Reading a Designed Interface on a Poaceae LEA-2 Domain Protein

The target is the late embryogenesis abundant protein LEA-2 subgroup domain-containing protein from Poaceae.

Target sequence: MAIQHLLLVVFMASILHATSSATTNSTLAVATAYDALVQNNLPRGLLPQGVLSYSLIEGALDVALPYVCDVSISVAGTEYKFRYSRSVGGAIQSESITQVYGVRVQVDQAWVGLSQVQRAGKHVDLQLETARVSLPVRSLARSPECTQI

Starting binder: QQQQQNLTMEELLALRERQQERFEDFFEDEARLAARDGGGGLDLNDEDVRNYRPFYLNMMRRLERRMRRLQQQQQ

The two are predicted to dock like this:
């Protein structure tokens, strides 16, 4: 039994570990933070590329990124800007994430916190502090590059 | 649904330390961005702060419980 006591951290830690210590925990089929999204029927584009590690404990998703960074996506001629902290997460369950932290959306030149994500069919509804934004799931099909700031 | 998870005491201590560091980094980043952007700033009532703090505290409590259980097994 390989115990290395699992220097990898955190249950279901992302795939930092190779065979040298702990193999990927394939038993749960949650190999990356992106897989955690997909298994809950959420698009992987909710997270940018470059995730360093993650934890998922009793639905509490916590994701580590290498730097604070911005993403821009264009949907039907409208540009949406997202800002990710080095720690992002929330309470993930089927088709939703509540109590989101670490993600802000630019609205009227102000950065407003994202508190909830809810999938409703082919759209994802983003609940911001004072607004709601609905984006097609297709616009979030791929994880975008995130520009360090 | 936890598969994990026979982490050793050393691994749990390292995880706790890493989580503490990330918690501090989060607020350092928020303060830096507040000083730069001028809008919203470091507001302790901000939704990000309100949402992150309980997740962090919960995670730390779970880690401490795991460490306590390991201690008891080894006693």
């Amino acid at each position: 039994m390989a115990i290395q006591h699992l220097l990898l951290v955190v249950f279901m830690a992302s795939i930092l570990h190779a065979t040298s210590s702990a193999t990927t925990n394939s038993t749960l089929a949650v190999a990356t933070a992106y897989d955690a999204l997909v298994q809950n029927n959420l698009p992987r584009g909710l997270l940018p590329q470059g995730v360093l590690s993650y934890s998922l404990i009793e639905g509490a998703l916590d994701v580590a990124l290498p730097y604070v960074c911005d993403v821009s996506i264009s949907v039907a001629g409208t540009e949406y800007k997202f800002r990710y902290s080095r720690s992002v997460g929330g309470a993930i369950q089927s088709e939703s994430i509540t109590q989101v932290y670490g993600v802000r959306v630019q609205v009227d030149q102000a950065w407003v916190g994202l508190s909830q994500v809810q999938r409703a069919g082919k759209h994802v509804d983003l609940q911001l502090e004072t607004a709601r934004v609905s984006l097609p799931v297709r616009s979030l099909a791929r994880s975008p590059e995130c520009t360090q700031i | 649904q936890q598969q994990q998870q026979n982490l050793t005491m050393e691994e749990l201590l390292a995880l706790r330390e890493r989580q503490q560091e990330r918690f501090e980094d989060f607020f350092e980043d928020e303060a830096r961005l507040a000083a730069r952007d001028g809008g919203g700033g470091l507001d302790l009532n901000d939704e990000d702060v309100r949402n992150y703090r309980p997740f962090y505290l919960n995670m730390m409590r779970r880690l401490e419980r795991r460490m306590r259980r390991l201690q008891q097994q080894q006693q």

Every structure and every binding outcome below comes from computation; nothing here was measured in a laboratory.

What happens when Q3N shortens a polar side chain in the binder's N-terminal loop?

Result: The mutant is expected to bind about as well as the starting design, which remains the best design so far. Binder Gln3 makes only a slight contact with target Met12, and Asn3 has no lasting contact at all. The pose shifts, and binder Arg62 loses its hydrogen bond to the backbone of target Ile57 along with some contact with Glu58. A likely reason for the flat outcome is that residue 3 contributes little to begin with.

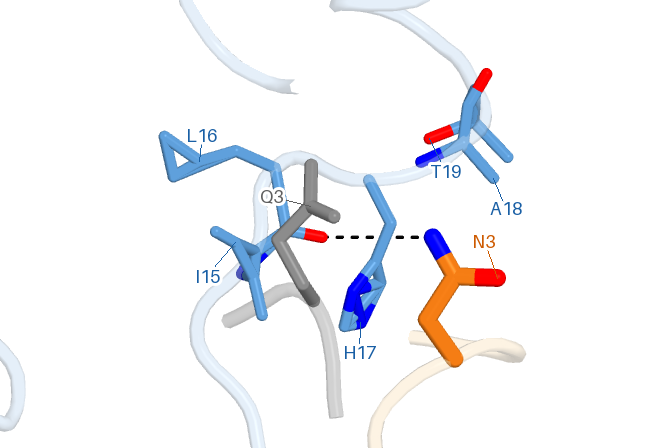
Close-up of Q3N with the old binder laid onto the new pose, the old side chain in gray, the new one in orange and target residues Ile15 to Thr19 in blue. Here and below, any dashes link polar atoms that lie close in one sampled model; the description keeps to bonds found in a majority of the models.

Take two edits together: Q2N in the N-terminal loop, and F55Y in the middle of helix 2. Does a hydroxyl on the aromatic ring help?

Result: The modelled interface deteriorates, and the starting design stays the best design so far. Residue 2 touches nothing steadily before or after. Phe55 lies against target Ala60, Gly90, Ala91, Gln99 and Tyr101; Tyr55 keeps Ala60 and Tyr101, adds Asp62 and loses the other three. Binder Glu28 gains a salt bridge with target Arg86, yet the prediction is still worse. Perhaps the added polar group suits this largely nonpolar patch poorly, though the two edits were not tested apart.

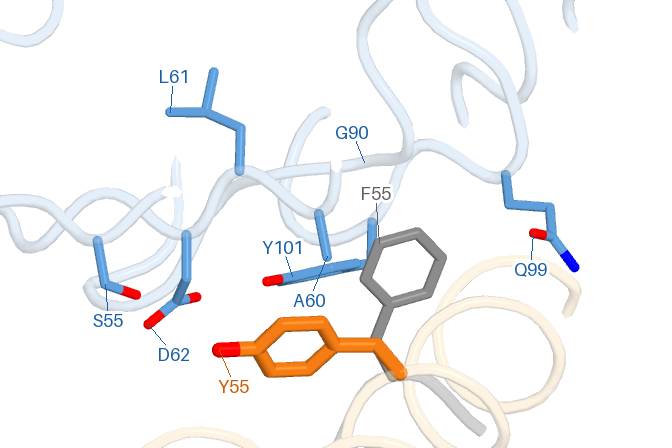
Close-up of F55Y, showing target residues including Ala60, Asp62, Gly90, Gln99 and Tyr101.

Now lengthen two acids by one carbon each: D37E at the end of helix 1 and D46E in the loop between the helices. Is the same charge on a longer arm an advantage?

Result: No real change is predicted, and the best design so far is kept. Asp37 forms a salt bridge with target Arg83, and Glu37 does not hold it. Asp46 forms one with target Arg104 while sitting near the like-charged Glu129; Glu46 keeps only a light touch on Glu129. Elsewhere, binder Phe26 gains contact with Ser87 and Gly102, and Leu33 with Ile149. These gains may offset the lost charge pairs.

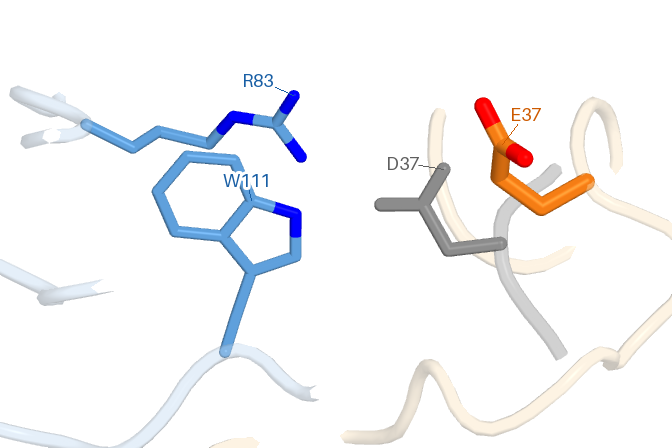
Close-up of D37E, with target residues Arg83 and Trp111 drawn.

What if L33E puts a negative charge in place of a greasy side chain in the second half of helix 1?

Result: The edit is predicted to destabilize the complex severely, so it is not carried forward. Leu33 makes light contact with target Val68, Arg83 and Ile149. For Glu33 the model is too uncertain for its contacts to be read. With a single edit, the loss belongs to this position, and the likely cause is a charge placed beside the nonpolar Val68 and Ile149.

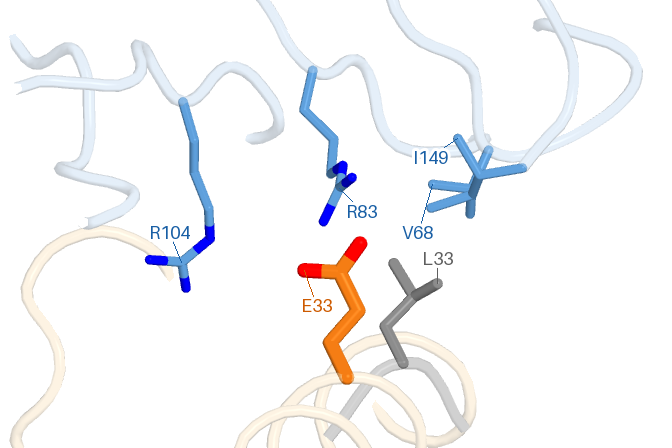
Close-up of L33E, with target residues Val68, Arg83, Arg104 and Ile149 drawn.

Two edits in helix 2 come next: D48N near its start, which removes a negative charge, and R62I further along, which swaps a long charged side chain for a compact greasy one. What do they do as a pair?

Result: The mutant is expected to be a stronger binder, and it becomes the best design so far. Asp48 touches target Tyr101, bonds to the backbone of Gly102 and forms a salt bridge with Arg104. Asn48 keeps all but the salt bridge, and still touches Arg104. Arg62 gives up its salt bridge with Glu58 and its bond to the backbone of Ile57, while Ile62 still rests on both residues. Binder Arg18 also gains polar contacts with Ser53, Ser55 and Asp62. A nonpolar side chain against Ile57 may help, but the pair cannot be credited separately.

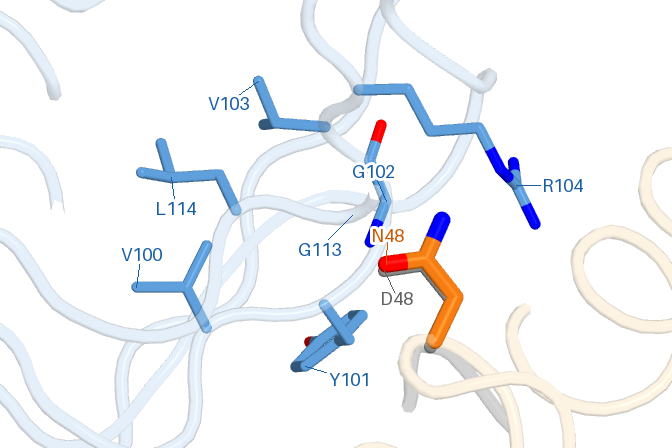
Close-up of D48N, showing target residues including Tyr101, Gly102 and Arg104.

In helix 1, L15K introduces a positive charge and F26Y adds a hydroxyl to an aromatic ring. Are these good trades?

Result: The complex is predicted to be less stable, and the best design so far is unchanged. Leu15 only grazes target Ser55, whereas Lys15 lies against Ile57. Tyr26 keeps the same neighbors as Phe26, Ser87 and Tyr101. Binder Arg18 loses its hydrogen bonds to Ser53 and Ser55 and its salt bridge with Asp62, while Gln19 gains a bond to Asp62. The loss of Arg18's contacts may explain the drop, but which edit brings it about remains open.

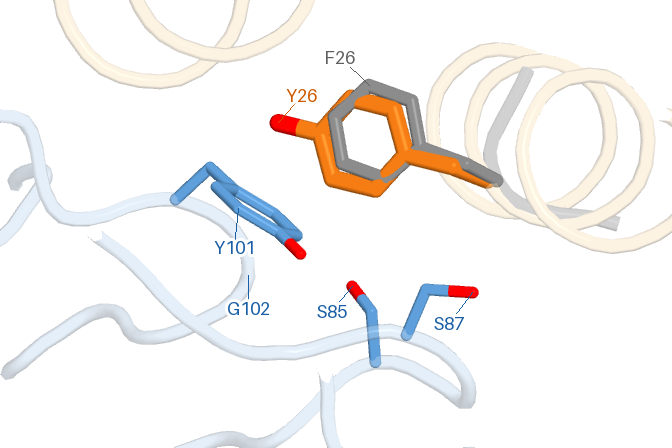
Close-up of F26Y with the old binder laid onto the new pose, with target residues Ser85, Ser87, Tyr101 and Gly102 drawn.

Does Q3N, in the N-terminal loop, behave differently now that residues 48 and 62 have changed?

Result: Again, the predicted binding is essentially level, and the best design so far stands. Here Gln3 lightly touches target Leu56 and Ile57, and Asn3 has no stable partner. That such a slight contact can vanish without visible cost suggests that the position matters little in either background.

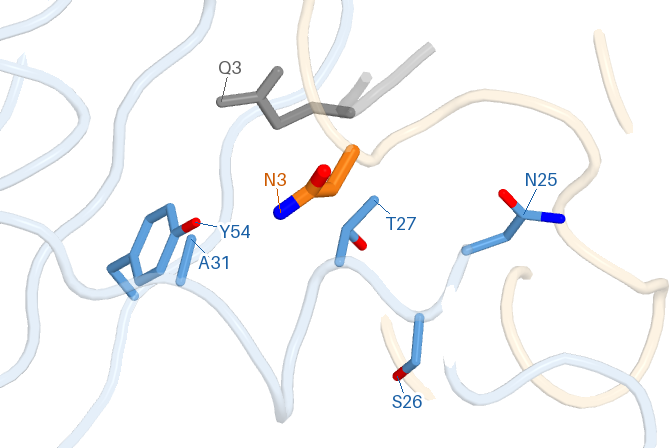
Close-up of Q3N with the old binder laid onto the new pose, with target residues including Asn25, Ser26 and Tyr54 drawn.

What does F55L do in the middle of helix 2, replacing the aromatic ring with a smaller, branched side chain?

Result: The modelled interface improves, and this mutant is now the best design so far. Phe55 touches target Ala60, Leu61, Asp62, Gly90 and Tyr101. Leu55 keeps Gly90 and Tyr101, gains Gln99 and gives up the rest. Binder Asn48 loses its contact with Arg104, and Arg66 its contact with Ile57. The gain therefore comes with fewer listed contacts; a smaller nonpolar side chain may simply fit this patch better.

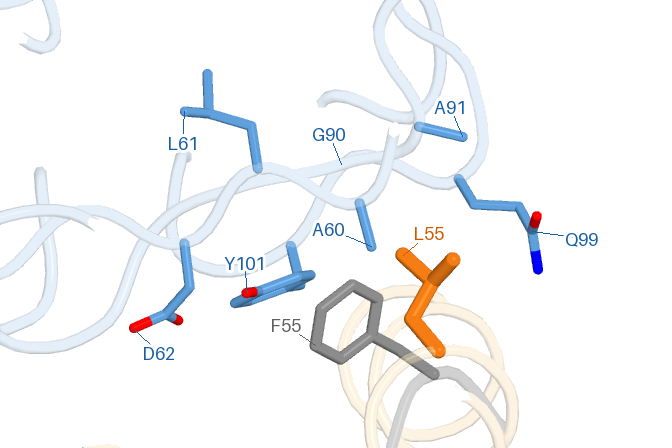
Close-up of F55L, showing target residues including Ala60, Asp62, Gly90, Gln99 and Tyr101.

Three edits along helix 1 change its charges: R18F, E28K and D29Q. Can the helix afford them?

Result: The mutant is expected to be a weaker binder, and it is set aside. Arg18's hydrogen bond to target Ser53 gives way to a glancing contact from Phe18. Glu28 loses its salt bridge with Arg86, and Lys28 finds no steady partner. Gln29 still touches Val68 and Arg86 and bonds to Arg86, but without the salt bridge Asp29 makes. Losing negative charge opposite Arg86 is a plausible cost, though the three edits are not separated.

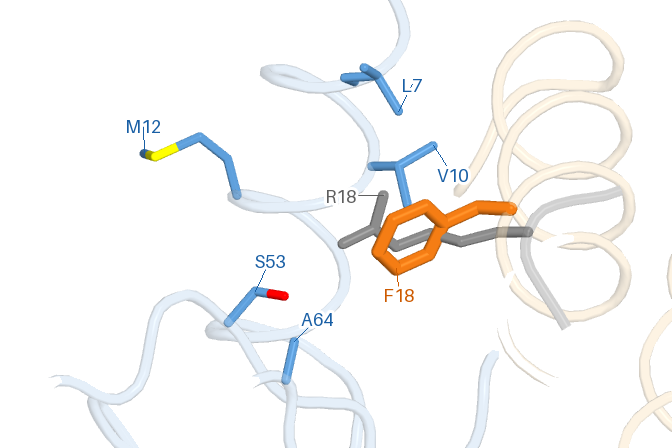
Close-up of R18F, with target residues including Met12, Ser53 and Ala64 drawn.

Next, Q19L and R22I in helix 1 and R69L near the end of helix 2 all replace polar side chains with greasy ones. Does more hydrophobic surface pay?

Result: The complex is predicted to be far less stable, and the best design so far is retained. Gln19 bonds to target Ser55. Arg22 forms a salt bridge with Asp62, bonds to Ser87 and to the backbones of Val63 and Arg86, and touches Ala64. Arg69 has no steady contact. The mutant's modelled pose is too unsure to show what replaces them. Isoleucine cannot pair with the charge of Asp62, which may account for much of the loss, but the trial does not isolate it.

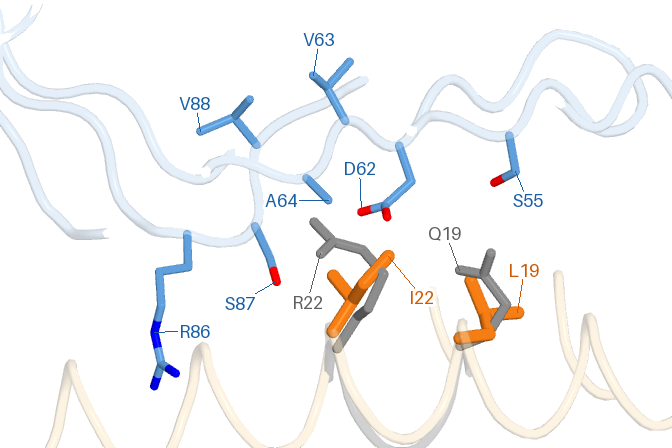
Close-up of R22I and Q19L with the mutant laid onto the earlier design's pose, with target residues including Ser55, Asp62, Ala64 and Ser87 drawn.

Consider three scattered edits: L7M in the N-terminal loop, D46S in the loop between the helices and N58R in helix 2. What is their joint effect?

Result: The mutant is predicted to stabilize the complex and becomes the best design so far. Residue 7 has no steady contact in either form. Asp46 pairs with target Arg104 but sits close to the like-charged Glu129; Ser46 does neither. Asn58 touches nothing steadily, while Arg58 lightly meets Glu58, Gly59, Ala60 and Ala91. Binder Glu30 loses a bond to Ser85. Relief from the repulsion near Glu129 may contribute, but no single edit can claim the gain.

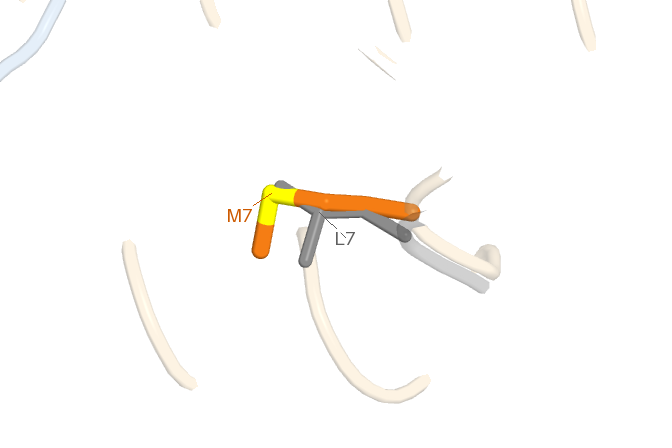
Close-up of L7M with the old binder laid onto the new pose; no target residue is close enough to be drawn.

Helix 1 now takes R16Q, Q19E and D29P at once. How does it respond?

Result: The modelled interface deteriorates, and the best design so far holds its place. Residue 16 has no steady contact in either form. Glu19 keeps Gln19's hydrogen bond to target Ser55 but now sits against the like-charged Asp62. Asp29 has a salt bridge with Arg86 and contacts with Val68 and Ser85; Pro29 only brushes Arg86. Binder Arg22 also loses some of its contacts with Asp62, Arg86 and Ser87. Unfavorable charge changes at 19 and 29 are a reasonable suspicion, not a separated result.

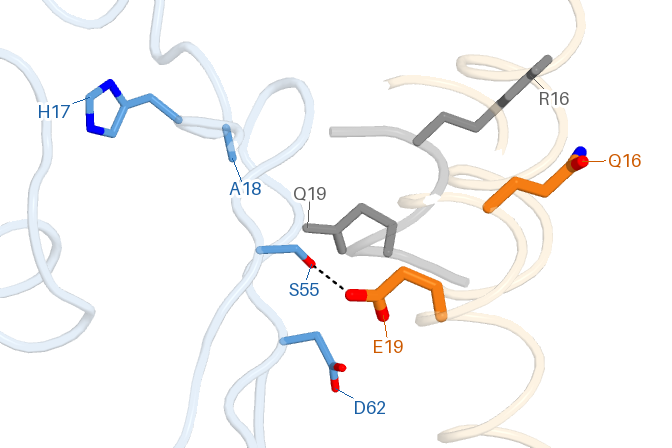
Close-up of Q19E and R16Q, with target residues His17, Ala18, Ser55 and Asp62 drawn.

What follows from R18K and F27L, both in helix 1?

Result: Predicted binding stays about where it was, so neither edit is carried forward. In this background Arg18 has no lasting contact, and Lys18 only skims target Ser53 and Tyr54. Residue 27 has no steady contact before or after. Binder Tyr52 gains a bond to Asp62, while Asn48 loses contact with Tyr101. Keeping the positive charge at 18 may be why little changes.

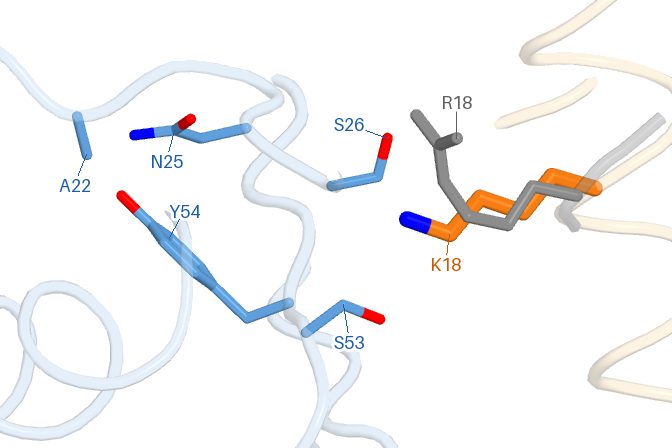
Close-up of R18K, with target residues including Ser26, Ser53 and Tyr54 drawn.

Does E64H, in the second half of helix 2, matter when it replaces an acid with an imidazole ring?

Result: The mutant is expected to perform much the same, and the best design so far remains. Neither Glu64 nor His64 has a steady target contact, although the pose shifts. A side chain without a partner probably has little to lose.

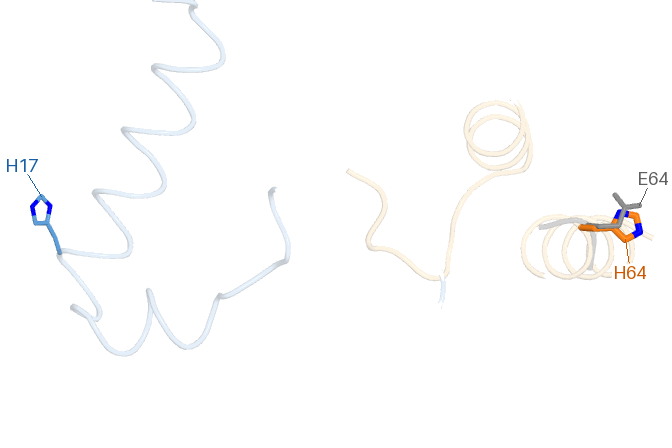
Close-up of E64H, with target residue His17 drawn.

And Q20N, a shorter amide in helix 1?

Result: Once more the prediction is nearly unchanged, and the edit is not kept. Residue 20 has no steady contact in either form. Binder Leu33 picks up a contact with target Arg104 as the pose shifts, with no visible benefit. The position appears to lie outside the working interface.

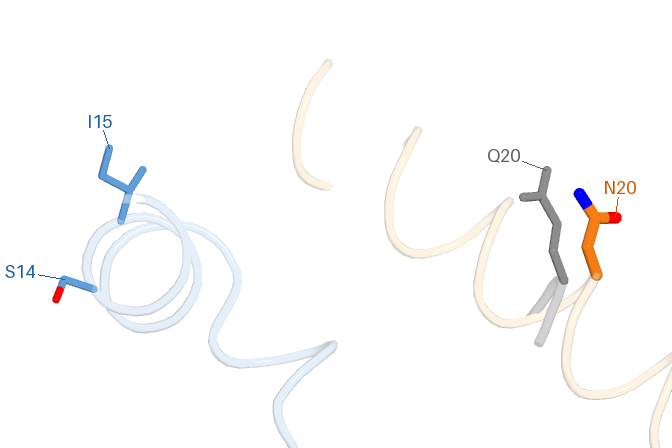
Close-up of Q20N, with target residues Ser14 and Ile15 drawn.

Finally, R18K returns with F23M in helix 1 and Y56F in helix 2. Does the new company change the answer?

Result: No meaningful difference is predicted, and the best design so far stays in place. Lys18 now bonds to target Ser53 and Ser55 and to the backbone of Tyr54, where Arg18 has no steady contact. Residues 23 and 56 touch nothing steadily in either form. The contacts do not explain why these added bonds bring no gain.

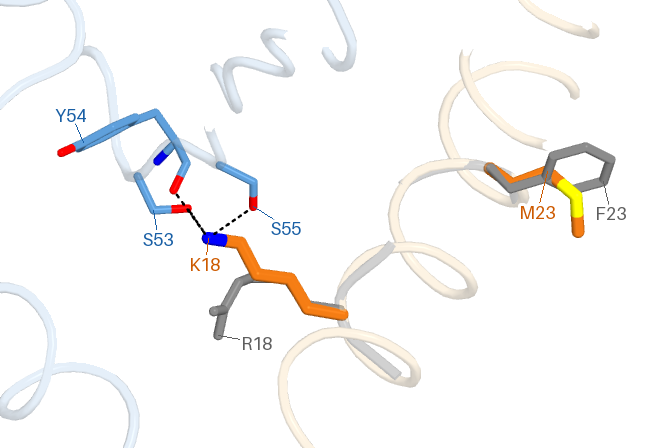
Close-up of R18K and F23M with the old binder laid onto the new pose, with target residues Ser53, Tyr54 and Ser55 drawn.

The overall best is the mutant carrying L7M, D46S, D48N, F55L, N58R and R62I. It is expected to be a far stronger binder than the starting design.

Final binder: QQQQQNMTMEELLALRERQQERFEDFFEDEARLAARDGGGGLDLNSENVRNYRPLYLRMMRILERRMRRLQQQQQ

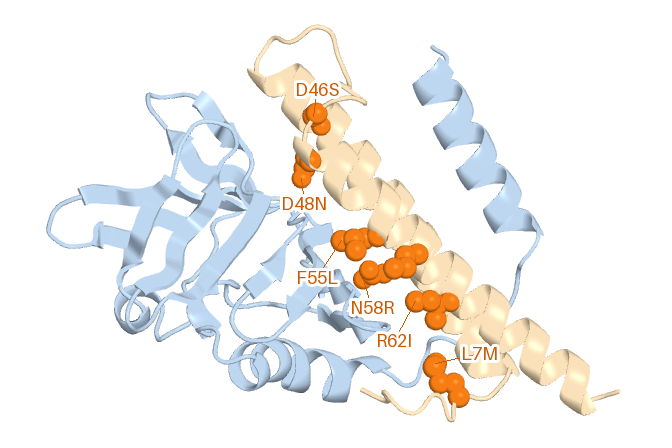
The whole final complex, with the target in pale blue, the binder in pale orange and the side chains that differ from the start as orange spheres.

What does this target want from a binder? The predictions favor a nonpolar side chain at binder position 33, near Val68; a negative charge there is the clearest thing to avoid. Position 55, facing Gly90, Gln99 and Tyr101, favors leucine over phenylalanine, and tyrosine fared poorly in a paired trial. Isoleucine at 62, against Ile57, and asparagine at 48, by Tyr101 and Gly102, arrived together in an improvement, so their shares are unknown.

Around these sits a charged rim. Arg22 opposite Asp62, and acids at 28 and 29 opposite Arg86, look worth keeping: sets of edits that removed them were predicted to be worse, though none was tested alone. Near Glu129, serine at 46 came with a gain in a mixed set, which hints that extra negative charge is unneeded there. Positions 3, 20 and 64 tolerated their single edits with little predicted effect, so they are poor places to look for large gains.